Researcher: The target is a BFN domain-containing protein: MIEKNSEGSQKNKISNGLIIKKEHLRSTIFPEEVQNEIIDSPYYLLIFISREDVIKIFCFPTQNKMIKKILIKLEEFSPEVVKGISEVLNDLQLNKDILHTTGICYELEKCFYETYLVGETLAEGDITVSMINKKFMAIPRVNRVSIEDIPMINE

The starting minibinder is: MKIEVLSKKVYVREETGRRIAILKVKVIKGDRVFEQDLQYYVDEDSRAIEFDNLEPIQDEEIFEALKELLEEAVDAVR

Predicted starting complex, target first:
Amino acid sequence: MIEKNSEGSQKNKISNGLIIKKEHLRSTIFPEEVQNEIIDSPYYLLIFISREDVIKIFCFPTQNKMIKKILIKLEEFSPEVVKGISEVLNDLQLNKDILHTTGICYELEKCFYETYLVGETLAEGDITVSMINKKFMAIPRVNRVSIEDIPMINE
Amino acid sequence: MKIEVLSKKVYVREETGRRIAILKVKVIKGDRVFEQDLQYYVDEDSRAIEFDNLEPIQDEEIFEALKELLEEAVDAVR
Repeated sequence: MIEKNSEGSQKNKISNGLIIKKEHLRSTIFPEEVQNEIIDSPYYLLIFISREDVIKIFCFPTQNKMIKKILIKLEEFSPEVVKGISEVLNDLQLNKDILHTTGICYELEKCFYETYLVGETLAEGDITVSMINKKFMAIPRVNRVSIEDIPMINE
Repeated sequence: MKIEVLSKKVYVREETGRRIAILKVKVIKGDRVFEQDLQYYVDEDSRAIEFDNLEPIQDEEIFEALKELLEEAVDAVR
């Protein structure tokens, strides 16, 4: 659930992702020096993480434009629950597809595990969104699972 | 286990009273050596701890040490 997109409450919003093509990267905010250091790739995942005092921007080169984000709401943030999440990802053979993971906990009530996955395994395999949801929801202390496709800008 | 602070920025936003700690650390435990970025935000009504790489959180000793380090950092700027 997202109450505000740009500012204010960030209770249910961890980050925003979008995919751009290689040619679009060269027209972005990145200085030439930074662009020269980035691995050449047909696509790039941009992740924007907005906090009160900082906006963090991650840029991940990717060969595949099919990217999904899994957002998991947790009762609490603990080593055991993170291990449980990791075990599900390993069992589904999705651990190799992880591009980025963020964890954040607002007091005792609002903890989140968020991961971006390149979706090749999800697109072709026997793994469905419903199956992934079911497996994560079976982990003790997992309250909610949200899975979404990351859009490509200009396509 | 050894934790080495590579950089540390801790301050208070006067407009809100929010304390902010932004750390980069090097963690050495046995054969594991890695760097971790950490953020902690605290004000009167809320707090948030953020990790940008969750592998350390699976190790309870590392997790608790990093949490303590962050709490000490923000408490120092009261």

Modeller: No binder here has been made or tested; all structures and binding effects are predictions.

Researcher: What does I20E do? The binder's I20, on strand 2, just grazes target D53.

Modeller: It underperforms the starting design in silico and is dropped. No reliable bound structure emerges, but the added negative charge may be repelled by target D53.

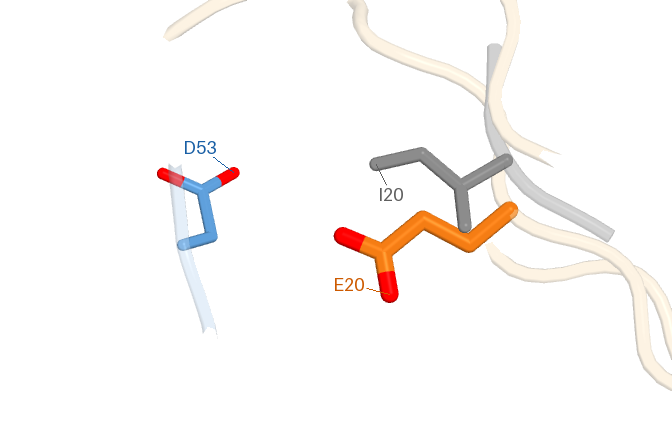
I20E near target D53, with the old side chain gray, the new one orange and the target residue blue. In every panel, a dashed line is a polar contact in that particular model; only those that persist from model to model count as bonds in the text.

Researcher: And E60D? On helix 2, binder E60 rests against target P79.

Modeller: Predicted binding is about the same, so E60 stays. The shorter aspartate still reaches P79, and binder I49 picks up target L108. Glutamate's extra length seems unnecessary here.

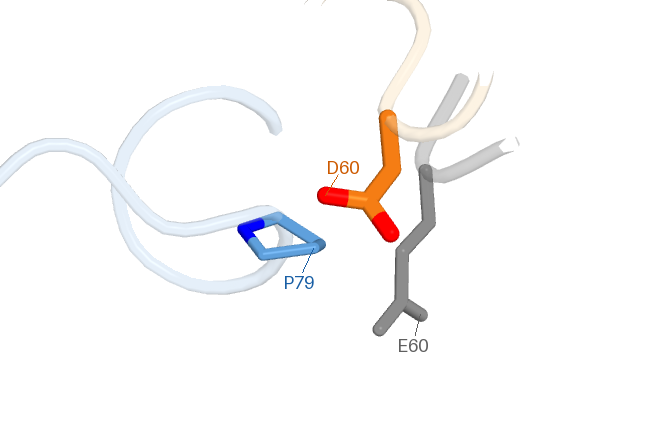
E60D beside target P79.

Researcher: What about Y41F, where the binder's strand 3 tyrosine brushes target R51 and V54?

Modeller: It comes out level in the prediction and is not kept. Its placement on the target is uncertain, so this only suggests that the hydroxyl matters little.

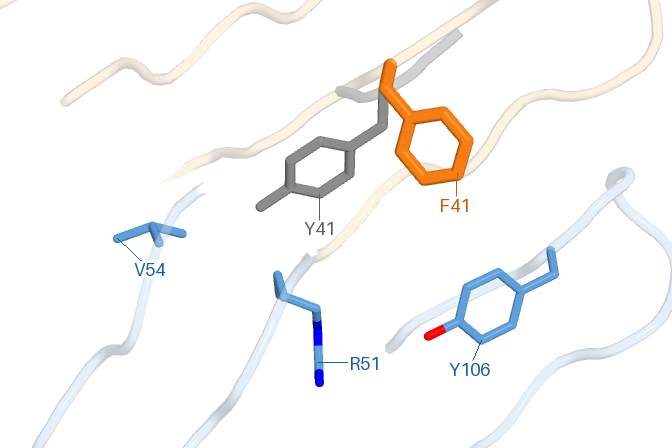
Y41F with target R51, V54 and Y106.

Researcher: I20N returns to the isoleucine that grazes target D53. How does it fare?

Modeller: It ties in silico, and I20 stays. The complex is not modelled with confidence. Still, polar but neutral asparagine is tolerated, which points to charge as glutamate's problem, more than the loss of isoleucine.

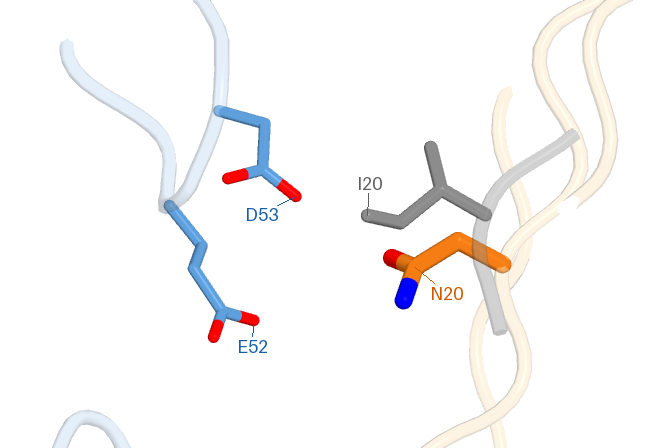
I20N with target E52 and D53.

Researcher: What of Q39N+D45N+R47K? Binder Q39, on strand 3, lightly touches target V54 and K56. Loop residue D45 skims target E107, and R47, on strand 4, hydrogen-bonds to E107 backbone to backbone.

Modeller: Predicted binding hardly moves, and none is kept. N39 hydrogen-bonds to target K56, and N45 still skims E107. K47 keeps the pairing, adds a backbone hydrogen bond to E107 and leans on target L108. Binder I57 loses target F77, perhaps offsetting those gains.

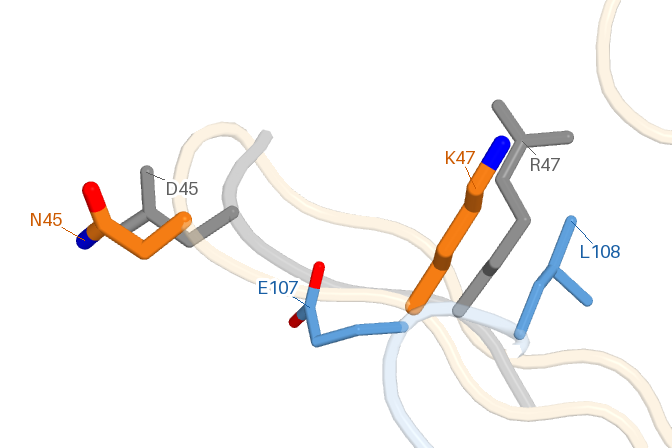
R47K and D45N with target E107 and L108.

Researcher: And R13S+S46N? Binder R13, on strand 1, forms a salt bridge with target D53, while S46, on strand 4, only brushes target E107.

Modeller: The pair makes no clear difference in silico and is set aside. Serine cannot form that bridge, so it may be dispensable, though there is no dependable structure to confirm this.

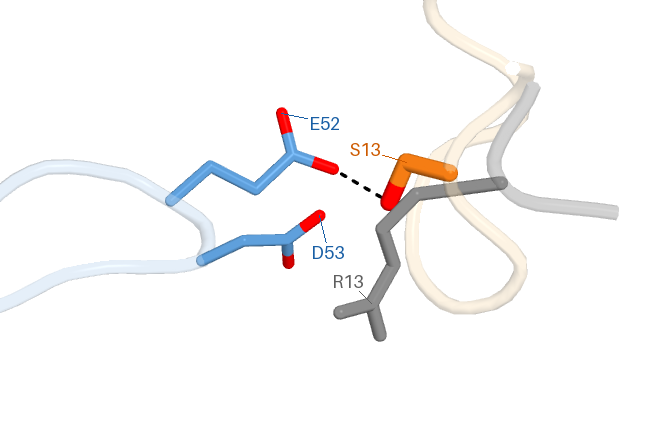
R13S with target E52 and D53.

Researcher: S46K+A48P changes the binder's strand 4, where S46 brushes target E107 and A48 sits against target I104 and Y106. What happens?

Modeller: It is predicted to impair binding and is discarded. The new contacts are unclear. Proline lacks a backbone NH and could distort a strand that pairs with the target, but its effect cannot be separated from the lysine's.

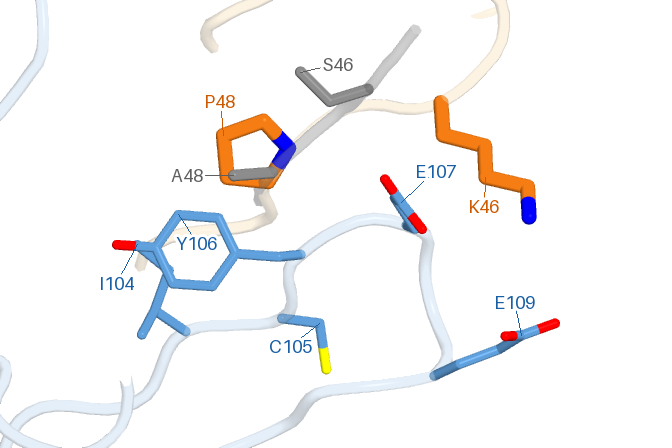
A48P and S46K with target I104, C105, Y106, E107 and E109.

Researcher: What about R13K, at the arginine that bridges to target D53?

Modeller: The prediction is essentially unchanged, so R13 stays. Lysine lies against target E52 and D53 and forms salt bridges with both. Extra charge pairing from this position apparently adds little.

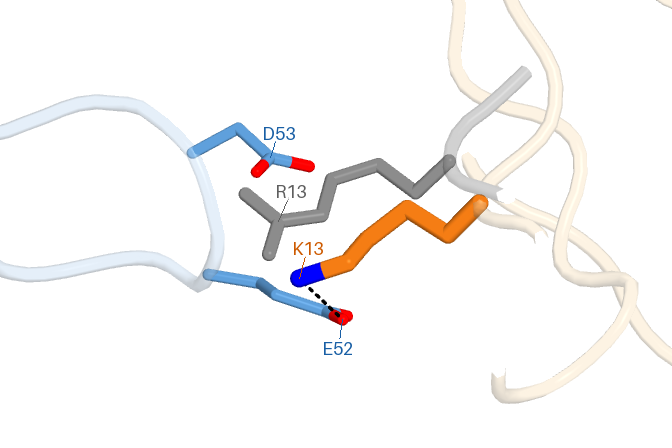
R13K with target E52 and D53.

Researcher: And R13N+I49V? Binder R13 has that bridge to D53, and I49, on strand 4, pairs its backbone with target C105.

Modeller: It comes out neither ahead nor behind in the prediction, leaving the start as the best design so far. The binding geometry is uncertain, though valine suits strands and could preserve a backbone bond.

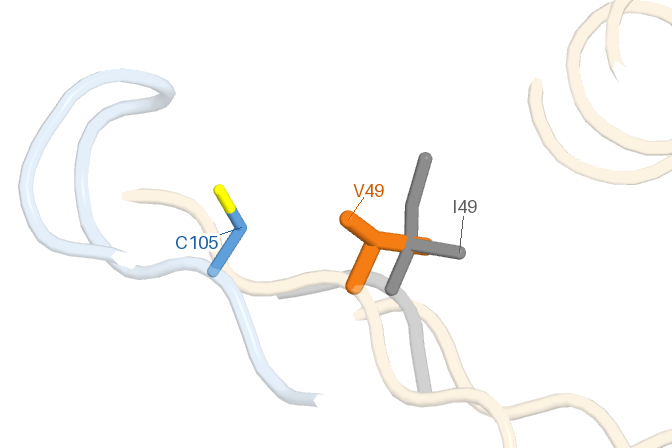
I49V beside target C105.

Researcher: How does R18W do? Binder R18, on strand 2, makes a salt bridge with target E52.

Modeller: It performs about equally in silico and is not adopted. The tryptophan cannot be placed reliably, but the result hints that this bridge is also optional.

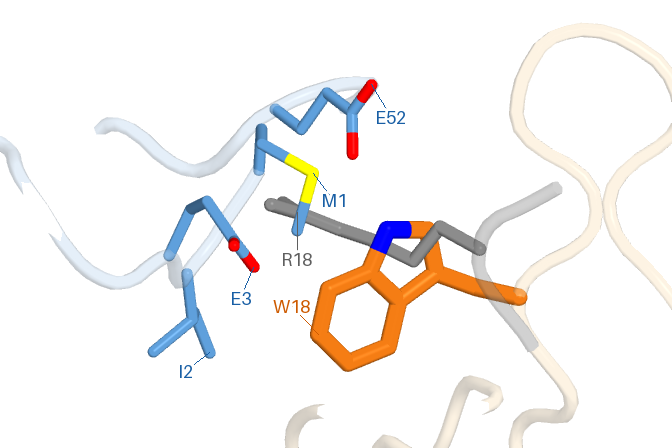
R18W with target M1, I2, E3 and E52.

Researcher: What about Y41T+F51R? Binder Y41 brushes target R51 and V54. Binder F51, on strand 4, lies against target F77 and pairs its backbone with target G103.

Modeller: This design comes out behind in the prediction and is dropped, with no trustworthy bound arrangement. A charge in place of a ring beside hydrophobic F77 is a plausible cause, although Y41T may contribute.

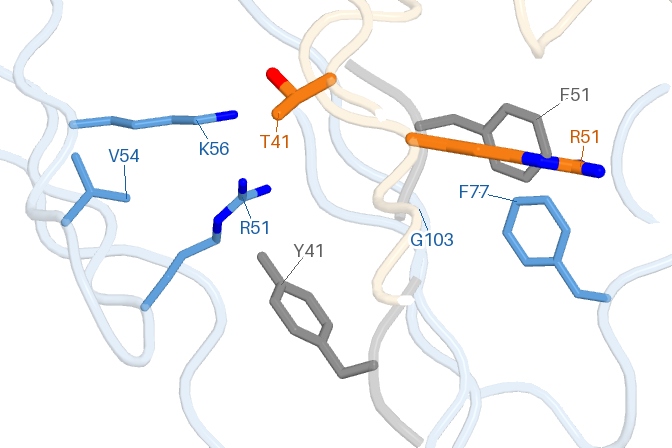
F51R and Y41T with target R51, V54, K56, F77 and G103.

Researcher: And T16R+I49M+Q58E? The binder's loop residue T16 grazes target E52, I49 pairs with target C105, and Q58, on helix 1, rests on target V82 and K83.

Modeller: It outperforms the start by a wide margin in silico and becomes the best design so far. R16 lies against target E52 and forms a salt bridge, M49 keeps the backbone pairing, and E58 holds its contacts while adding a hydrogen bond to target S86.

Elsewhere, binder N53 and L54 pair their backbones with target T101, and binder Q39 hydrogen-bonds to target K56. Binder L54 loses its packing against target T102 and G103, and I57 loses target F77. Better charge matching and longer backbone pairing may explain the gain, but no single swap can take the credit.

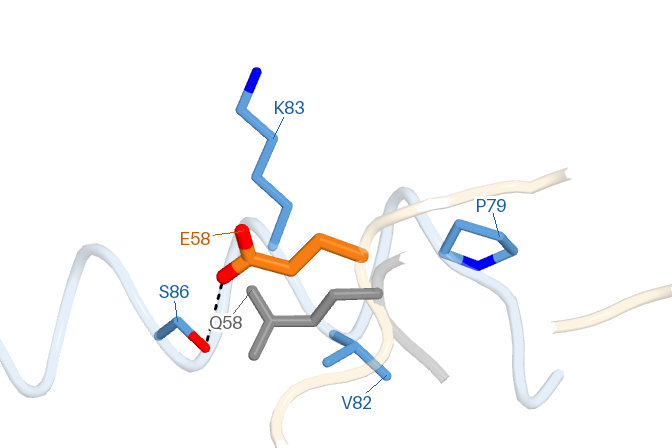
Q58E with target P79, V82, K83 and S86.

Researcher: On that design, what does R18E+I20M+A48S do? Binder R18 touches and bridges to target E52, I20 now rests on target D53, and A48 on target Y106.

Modeller: It underperforms in silico, so these swaps are dropped. E18 sits near the like charges of target E52 and D53, M20 shifts to target V54, and S48 still meets Y106. Binder Y41 gains E52, and R47 trades packing against target E107 for L108. Since R18W is tolerated, repulsion seems a likelier cause than the lost bridge, though the other swaps may matter.

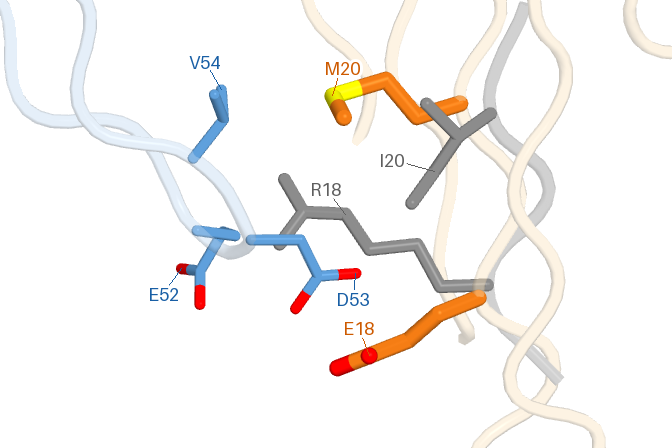
R18E and I20M with target E52, D53 and V54.

Researcher: What about I57L? In the best design so far, this helix 1 residue only skims target P79 and V82.

Modeller: It is predicted to improve binding greatly and is carried forward. L57 reaches target F77. Binder N53 and L54 add backbone hydrogen bonds to target T101, and L54 regains T102. Meanwhile, binder F51 loses F77, and binder Q39 and D52 lose their bonds to target K56. Leucine branches farther from the backbone and favors helices, so it probably seats this helix better against the aromatic ring.

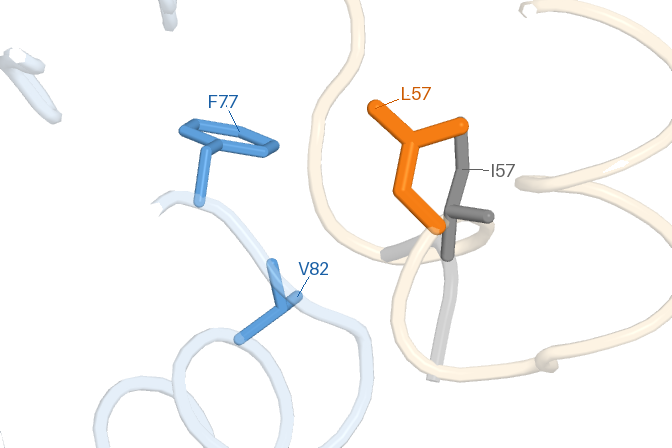
I57L with target F77 and V82.

Researcher: And Y11H? Binder Y11, on strand 1, touches and hydrogen-bonds to target D53.

Modeller: It draws level with the best design so far in the prediction, and Y11 stays. Histidine makes no lasting contact, and binder N53 loses its bonds to target T101. Binder R18 gains a bridge to D53, and Q39 touches and hydrogen-bonds to target K56, which may compensate.

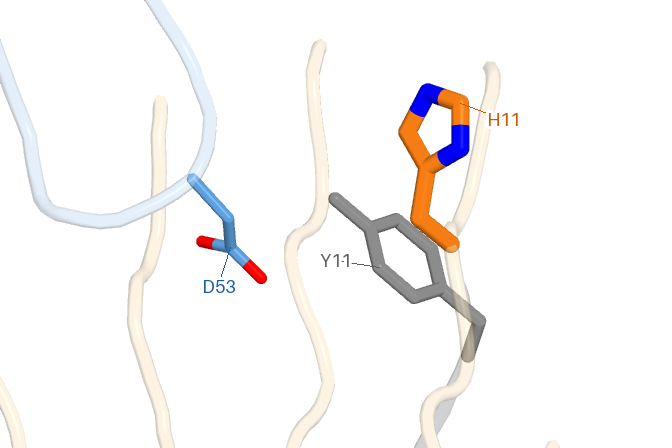
Y11H near target D53.

Researcher: What does S7E+F51W do? Binder S7, on strand 1, has no stable target contact, and F51 now only pairs its backbone with target G103.

Modeller: It comes out ahead in the prediction, and both swaps are kept. E7 also stays off the target, while W51 retains the pairing and nestles against target F77, G103, I104 and C105. Binder D52 gains a backbone hydrogen bond to target T101 as N53 loses its own, and binder E50 loses a bridge to target K56. The larger ring probably covers this hydrophobic patch more fully, though neither swap appears alone.

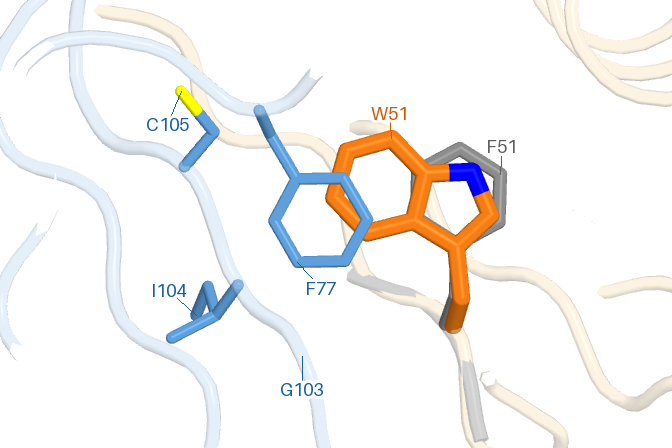
F51W with target F77, G103, I104 and C105.

Researcher: Which design is best overall?

Modeller: The one carrying S7E+T16R+I49M+F51W+I57L+Q58E. It far outperforms the start in silico, with a confidently predicted interface. Its sequence is: MKIEVLEKKVYVREERGRRIAILKVKVIKGDRVFEQDLQYYVDEDSRAMEWDNLEPLEDEEIFEALKELLEEAVDAVR

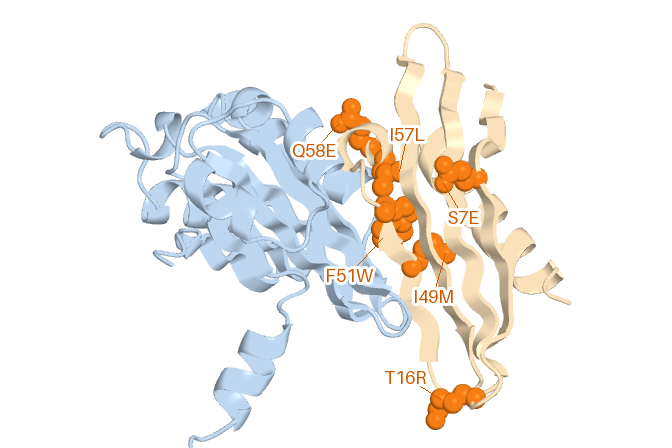
The final complex, with the target pale blue, the binder pale orange and side chains that differ from the start as orange spheres.

Researcher: What does this target want from a binder?

Modeller: The predictions favor a binder strand that pairs with the target's backbone, through binder positions 47, 49 and 51 to target E107, C105 and G103, followed by hydrogen bonds to target T101. Along that strand, the small A48 meets target Y106, and the acidic E50 bridges to target R51.

They also favor hydrophobic side chains around target F77, supplied by binder W51, L54, L57 and F63. Leucine at 57 has the clearest support, because that swap is made alone. Tryptophan at 51, methionine at 49, arginine at 16 and glutamate at 58, against target V82 and K83, are supported only in combinations, and R16's bridge does not persist in the final model.

Binder Y11, R13 and R18 face the target's acidic E52 and D53, though each seems replaceable. The predictions argue against acids at binder positions 18 and 20, proline at 48 and arginine at 51, with only I20E judged on its own.